Interviewer: A tryptophan sits in a loop beside a helix of our target, an XRE-family helix-turn-helix transcriptional regulator from Planctomycetota.

The target sequence is: MKQVDVKAKFGQRLRDIRNQMGWSQEHLAAVVGLDRSYVGGVERGERNISIENICKLAEALEINPAVLFEQWGT

The starting antibody Fv is: VH: EVQLQQSGAELVRPGASVKLSCTASGFTDPPPQAHWVKQRPEQGLEWIGRIVVLISKTEYDPSFQGKATITADTSSNTAYLELSSLTSEDTAVYYCTRGEWERPNVQAYWGQGTSVTVSS VL: DIQMTQSPASLSASVGETVTITCRASGNIDGRLAWYQQKQGKSPQLLVYNANNLADGVPSRFSGSGSGTQYSLKINSLQPEDFGSYYCQHTGHLPPFTFGGGTKLEVK

Backbone model:
């Protein structure tokens, strides 16, 4: 897996989950305690998100962090 | 054309359980959520709960916690509602609903309804 | 949890009249409100989403408005097919996605 693909794959997965919850980027950012622009950048694959922020996102979505790494090939 | 086809009418005894089904067809993209809504005879609409299909996450109205269980089978595009410990208060029509991809919390599509009658 | 208060519970009107139904949320829902119509013996149908957007195929005599906690559905120049029940629902970020109590619109 190429390094560029990893950020794009994570970002797409996060966006898919957020959209399926019916959440805006603003709402996700507010629940997790991050800037909306930061969340947007993560979703676009523009940021190398830290493991701490990955866990904060999972907590906000009430999912296991592993769920954010599933189905990257689909 | 988009269709939500619900299972047939149920006549059940108090204390029993029933499992209703709803199969979606005709969608361009898989619907992200399935919702269930109760309507008692000559009464309004009550939101029961929903499942977020991608992650199998369920949420319920507090009044249906312990009464209702929502599941989904992605391979058949079918959602289910199980009602347990049935009483006369559960006699109602039960609707399944789905939103469009862009607005999953909005009930854009409704099934035909399934009548459940609980009688002793 | 957001509770929806809908009024009036029933309304009598004549064909050609203009009517307004209101819905109040117990907390701010930022325009995330839907309106549904249910004709006797039928499933509900979506009329309006996000407070003021008409669903496909809905006649322009229907309009939704409001913001924050206060929302309205207006029906201009009632037609015979408009009689039935109407429900609001909050469609915000967090469940439960509760319905208003409904408004039965009857012919006078």

How does it meet that tryptophan?

Designer: VL's CDR-L3 lies against it, at Trp23, and against nearby His27. VH covers the helix from Asp16 to Met21 and reaches Glu62. All structures and binding changes here are computed predictions, not observations. Numbering is sequential along each chain; binder residues carry VH or VL, and unmarked residues are the target's. Each design is compared with the template, the best so far.

Interviewer: Are VH p.Leu54Gln, p.Ile55Leu and p.Pro104Val together harmful or helpful to the complex?

Designer: Very harmful, by prediction. In the template, VH Leu54 rests against Asp16, Ile17 and Gln20, VH Ile55 against Ile17, and VH Pro104 against Gly22. The variant has no reliable pose, and no substitution can be blamed individually.

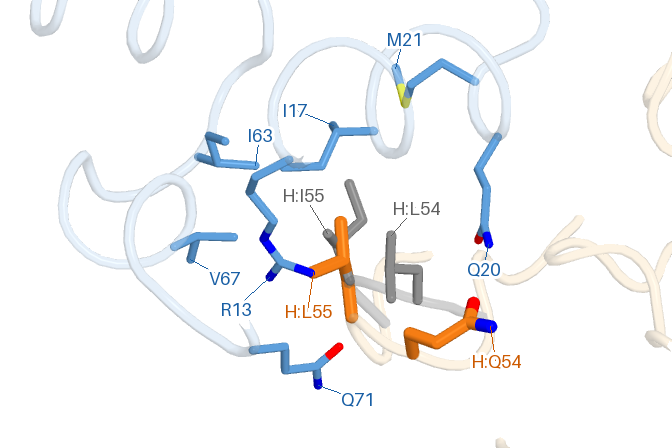
VH p.Leu54Gln and p.Ile55Leu overlaid on the template's pose near Ile17 and Gln20, with old side chains gray, new ones orange and target residues blue. Each close-up shows one of several predicted models, with close polar atoms joined by dashes; a bond that most other predictions lack is treated as absent in the text.

Interviewer: Would VH p.Ile55Pro and p.Pro104Gln with VL p.Leu94Ser hurt the binder's grip?

Designer: Yes, predicted binding weakens sharply. These replace nonpolar contacts with Ile17, Gly22 and, for VL Leu94, Trp23 and His27. Proline may also distort CDR-H2, but without a dependable pose that is conjecture.

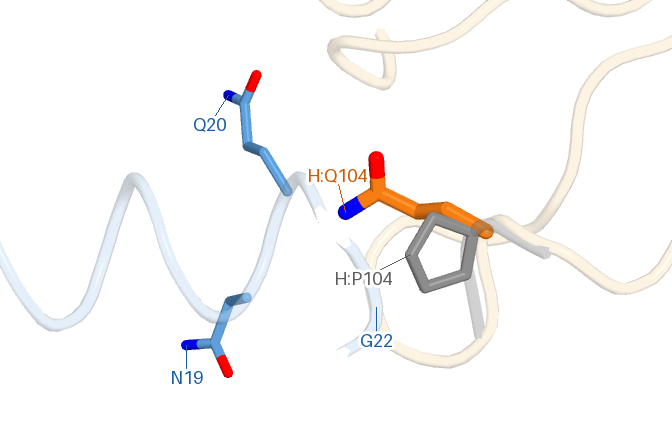
VH p.Pro104Gln overlaid on the template's pose near Gln20 and Gly22.

Interviewer: Your verdict on VH p.Pro32Arg, p.Val52Pro and p.Val53Ile: help, hindrance or neither?

Designer: A major predicted hindrance. VH Pro32 and Val52 both lean on Gln20, the valine also on Met21, while VH Val53 only grazes Gln20. Reshaping so much around one residue may disrupt the fit; no trustworthy pose emerges.

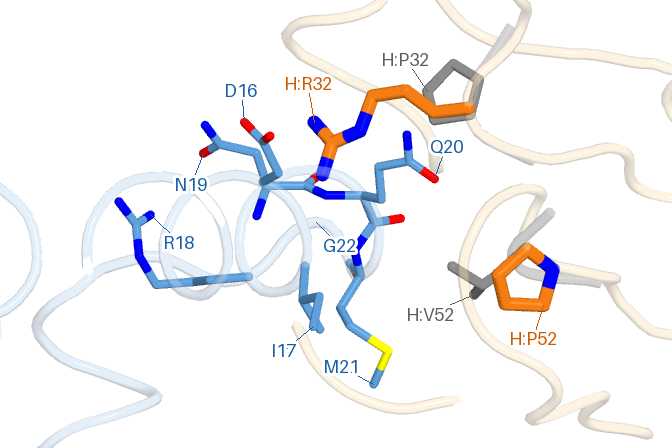
VH p.Pro32Arg and p.Val52Pro overlaid on the template's pose near Gln20 and Met21.

Interviewer: Does VH p.Val52Trp with VL p.Leu94Arg cost us binding?

Designer: Yes, a great deal in the model. A bulky ring replaces the valine by Gln20 and Met21, and a positive charge replaces the leucine by Trp23 and His27. The binder's placement becomes uncertain, and either could be responsible.

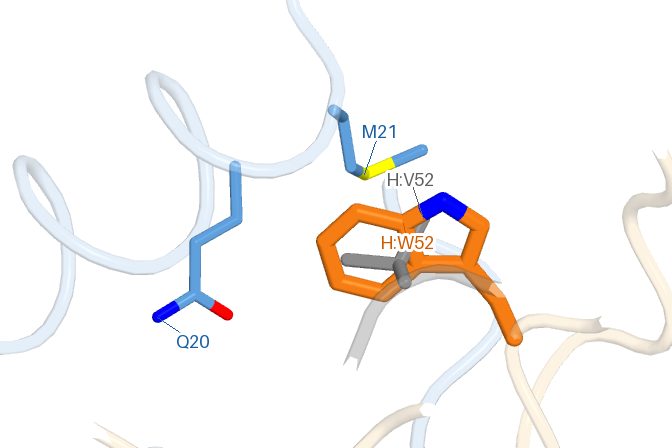
VH p.Val52Trp beside Gln20 and Met21.

Interviewer: Does VH p.Val52Trp alone hurt binding?

Designer: Yes, the prediction is far worse, again without a credible pose. Tryptophan is enough to do the damage, probably because the space against Gln20 and Met21 is too small.

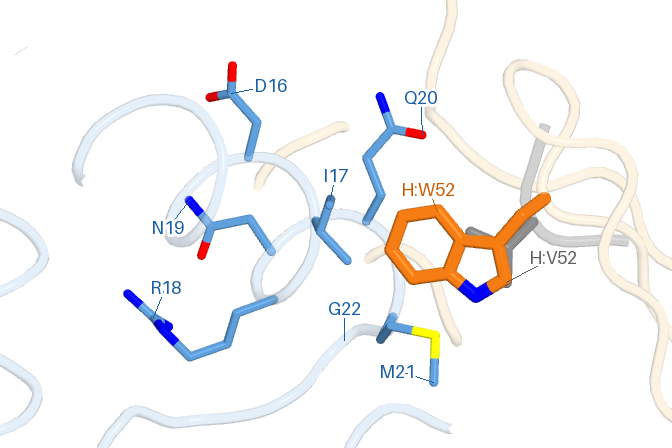
VH p.Val52Trp overlaid on the template's pose near Gln20 and Met21.

Interviewer: VH p.Pro32Ser with p.Pro104Ile would impair recognition. True?

Designer: True, severely, as modelled. The prolines touch Gln20 and Gly22, and their rings may hold the loops in shape. With no settled pose, I cannot separate their roles.

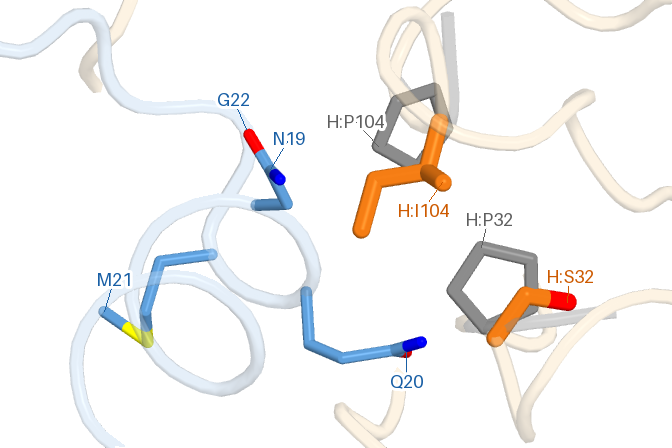
VH p.Pro104Ile and p.Pro32Ser near Gln20 and Gly22.

Interviewer: Is VH p.Glu59Asp with VL p.Leu94Glu harmful or helpful?

Designer: Helpful, by prediction. VL Glu94 keeps leucine's contacts with Trp23 and His27 and adds a hydrogen bond to His27, a natural partner for a carboxylate. VH Glu59 only brushed Met21; the aspartate sits near Glu62, an unfavorable pairing of like charges, while VH Lys57 gains contact with Glu62. The hydrogen bond plausibly explains the gain, though it isn't isolated. Both substitutions enter the template.

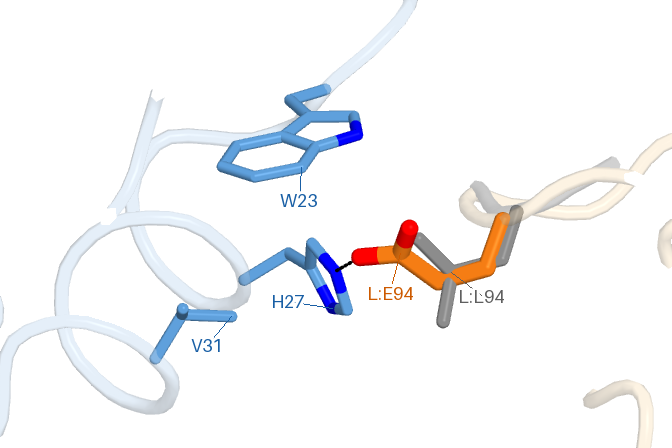
VL p.Leu94Glu beside Trp23, His27 and Val31.

Interviewer: Would VH p.Leu54Arg hurt the grip?

Designer: Yes, predicted binding falls steeply and no convincing pose remains. The leucine covers Asp16, Ile17 and Gln20, and its backbone hydrogen-bonds to Gln20. Arginine might pair with Asp16, but a long, charged chain presumably suits Ile17 poorly.

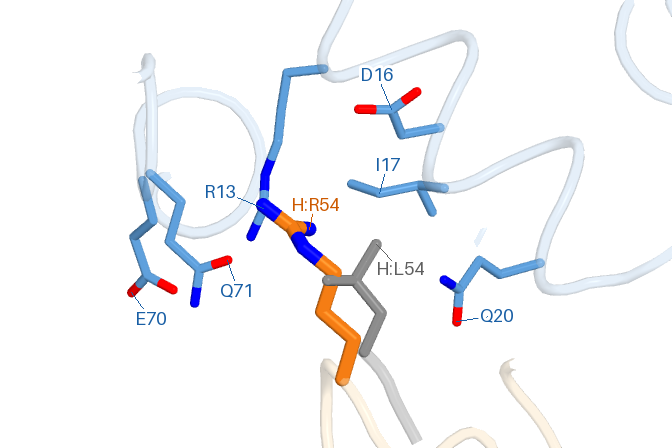
VH p.Leu54Arg overlaid on the template's pose near Arg13, Asp16 and Ile17.

Interviewer: Your verdict on VH p.Gln33Leu, p.Leu54Gln and p.Pro104Gln?

Designer: A large predicted hindrance. VH Gln33 hydrogen-bonds to the backbone of Gln20 and Met21, which leucine's side chain cannot do, and the residues against Ile17 and Gly22 turn polar. The pose is unreliable, so the cause stays open.

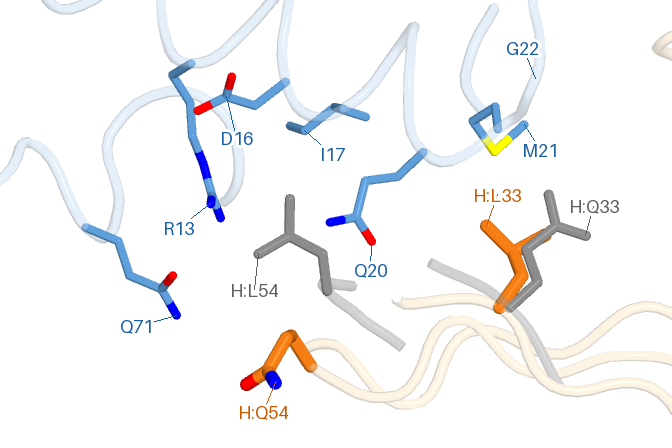
VH p.Leu54Gln and p.Gln33Leu overlaid on the template's pose near Ile17, Gln20 and Met21.

Interviewer: Does VL p.His93Tyr cost us anything?

Designer: No, it gains predicted binding and joins the template. Tyrosine keeps histidine's contacts with Trp23 and His27, the backbone hydrogen bond to Trp23 and a hydrogen bond to Ser24, and it also reaches Gly22. That broader coverage seems to outweigh losing the bond to Ser24's backbone and VL Glu94's packing against His27.

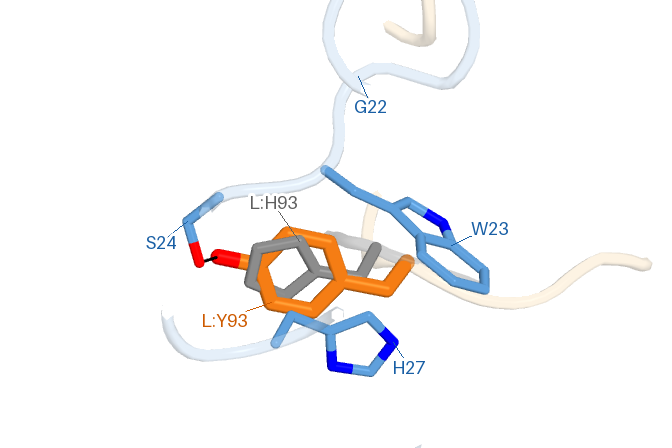
VL p.His93Tyr beside Gly22, Trp23, Ser24 and His27.

Interviewer: Does VH p.Pro104Val with VL p.Pro95Thr hurt binding?

Designer: No, predicted binding is essentially unchanged. Valine only skims Asn19 through Gly22, where proline rested on Gly22, and neither residue at VL 95 makes lasting contact. VH Lys57 gains Ile63 and VH Trp101 gains Gln20, while VH Leu54 loses Asp16 and Ile17, perhaps an even trade. The template stays.

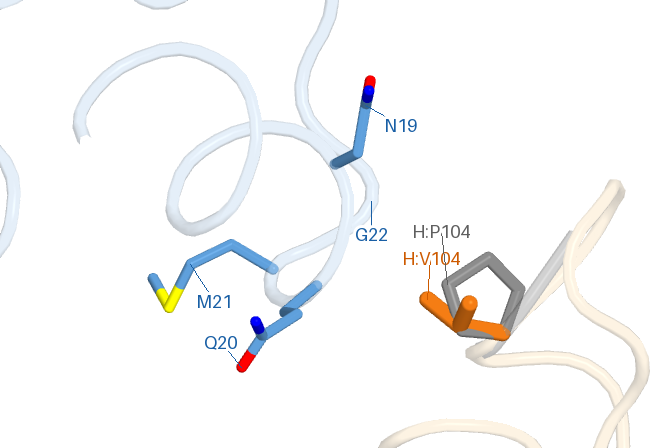
VH p.Pro104Val beside Asn19, Gln20, Met21 and Gly22.

Interviewer: VH p.Ile55Phe would impair recognition. True?

Designer: True, and greatly, in the model. Isoleucine now touches Ile17 and Val67; phenylalanine keeps those and adds Met21 and Ile63, but VH Leu54 loses Ile17. The ring may crowd its neighbor, so extra contacts need not mean a better fit.

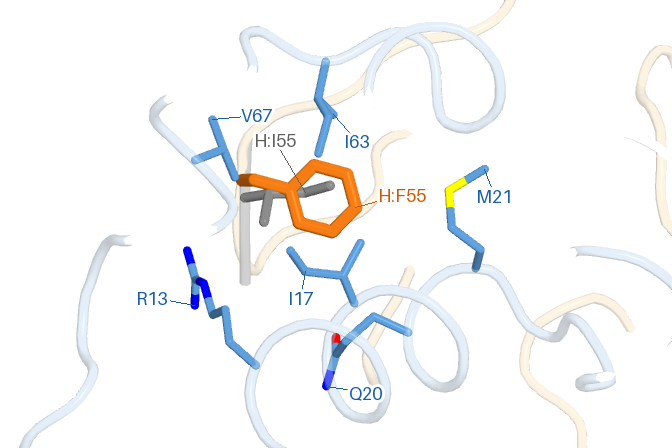
VH p.Ile55Phe among Ile17, Met21, Ile63 and Val67.

Interviewer: Are VH p.Pro31Phe, p.Pro32Gly and p.Trp101Glu harmful or helpful?

Designer: Helpful, as computed. VH Gly32 swaps proline's packing against Gln20 for a backbone hydrogen bond, and VH Asp29 gains a bond to Gln20 too. VH Phe31 grazes Gln20 and Gln71, where proline made no lasting contact, and VH Glu101 gives up tryptophan's contact with Asn19. A more flexible CDR-H1 may suit Gln20's amide, but the credit belongs to the set, which all enters the template.

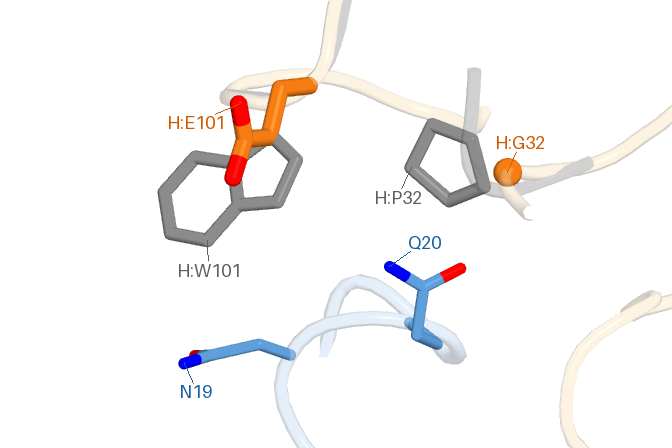
VH p.Pro32Gly and p.Trp101Glu near Asn19 and Gln20.

Interviewer: Would VL p.Glu94Asp hurt the grip?

Designer: No, binding should hold steady, by prediction. The shorter acid loses the hydrogen bond to His27 and only lightly meets it and Trp23. So that bond looks dispensable here, which tempers my earlier explanation. The template keeps glutamate.

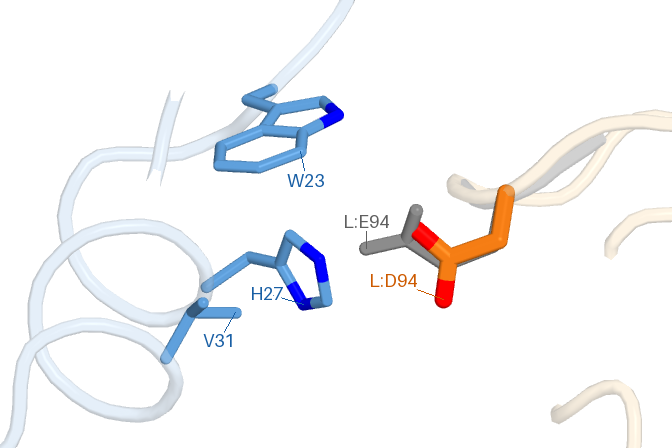
VL p.Glu94Asp beside Trp23, His27 and Val31.

Interviewer: Your verdict on VH p.Lys57Tyr?

Designer: A severe predicted hindrance. Both residues lie against Met21 and Glu62, but lysine's salt bridge to Glu62 becomes a hydrogen bond, and VH Ile55 loses Val67. The positive charge probably matters, especially with VH Asp59 close to Glu62.

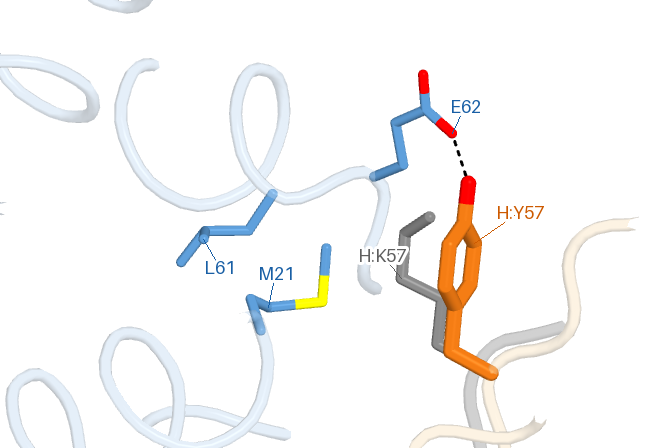
VH p.Lys57Tyr beside Met21, Leu61 and Glu62.

Interviewer: Does VH p.Val52Leu cost us anything?

Designer: Yes, much predicted binding is lost. Valine now touches only Gln20; leucine adds Met21, and VH Leu54 regains its backbone bond to Gln20. However, VH Asp29 loses its bond to Gln20, VH Gln33 its bond to Met21's backbone, and VH Lys57 its contact with Met21. As with tryptophan, extra bulk seems to be the problem.

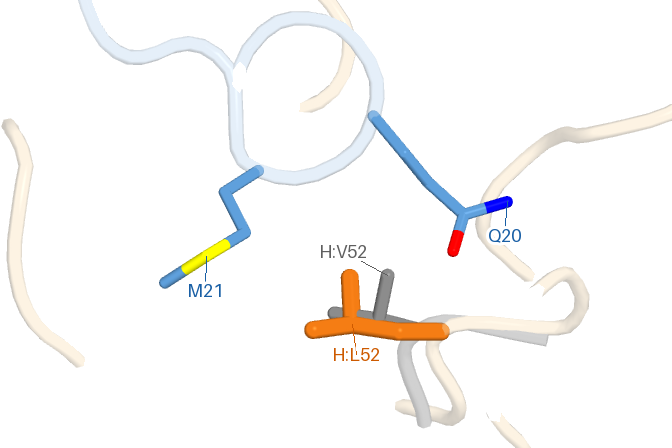
VH p.Val52Leu beside Gln20 and Met21.

Interviewer: Does VH p.Ile55Leu with VL p.Tyr93Ile hurt binding?

Designer: Yes, badly, in the prediction. One reshapes the side chain against Ile17 and Val67; the other removes the ring and hydroxyl serving the stretch from Gly22 to His27. No reliable pose remains to tell them apart.

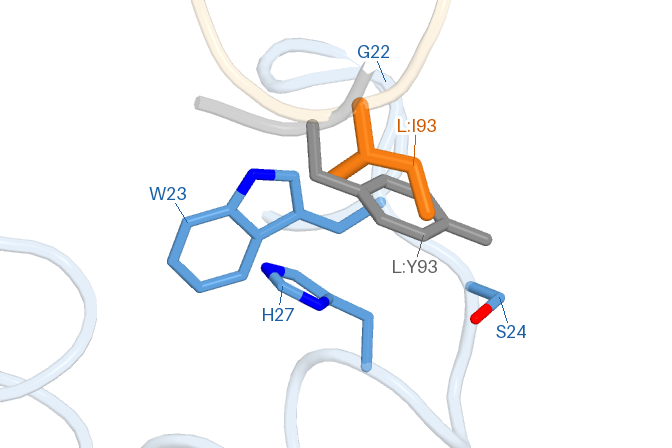
VL p.Tyr93Ile near Gly22, Trp23, Ser24 and His27.

Interviewer: VL p.Tyr93Gln would impair recognition. True?

Designer: True, predicted recognition is worse. Glutamine keeps the Trp23 and His27 contacts and the backbone bond to Trp23, and VL Glu94 gains packing against both. But it bonds to Ser24's backbone rather than its side chain and, like histidine, misses Gly22. Tyrosine's broad ring probably fills this surface better.

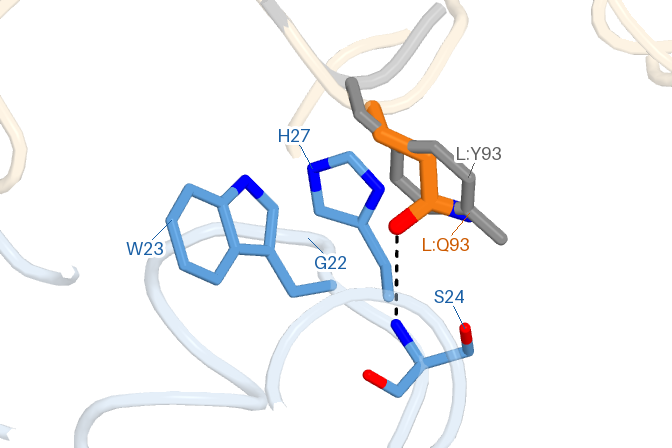
VL p.Tyr93Gln beside Gly22, Trp23, Ser24 and His27.

Interviewer: Which design is best overall?

Designer: The one carrying VH p.Pro31Phe, p.Pro32Gly, p.Glu59Asp and p.Trp101Glu with VL p.His93Tyr and p.Leu94Glu. It is predicted to bind far better than the start, with a confidently modelled interface.

Its sequence is: VH: EVQLQQSGAELVRPGASVKLSCTASGFTDPFGQAHWVKQRPEQGLEWIGRIVVLISKTDYDPSFQGKATITADTSSNTAYLELSSLTSEDTAVYYCTRGEEERPNVQAYWGQGTSVTVSS VL: DIQMTQSPASLSASVGETVTITCRASGNIDGRLAWYQQKQGKSPQLLVYNANNLADGVPSRFSGSGSGTQYSLKINSLQPEDFGSYYCQHTGYEPPFTFGGGTKLEVK

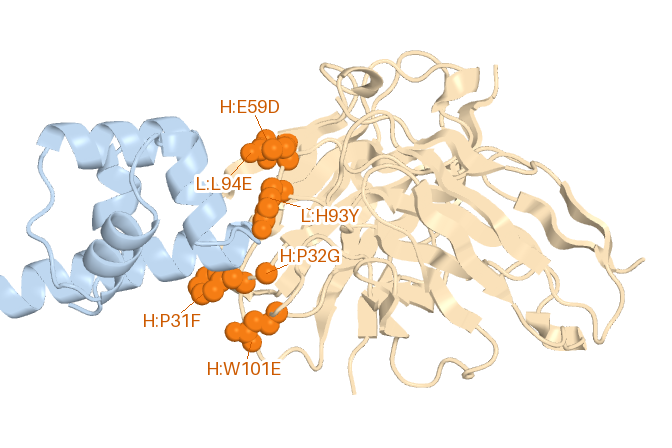
The whole final complex, with the target pale blue, the binder pale orange and side chains that differ from the start as orange spheres.

Interviewer: What does this target want from a binder?

Designer: The predictions favor hydrogen-bond partners around Gln20, supplied by VH Asp29, Gln33 and the backbone of Gly32. Along that helix they favor aliphatic side chains of modest size: VH Val52 at Gln20, and VH Leu54 and Ile55 over Ile17. Glu62 is best met by a positive charge, VH Lys57. The Trp23 loop prefers tyrosine at VL 93, and either acid serves at VL 94 beside His27. VH Pro104 rests on Gly22, though valine is tolerated in one combination.

They disfavor extra bulk at VH 52 or 55, arginine at VH 54, giving up the Glu62 salt bridge, and replacing VL Tyr93 with a smaller side chain.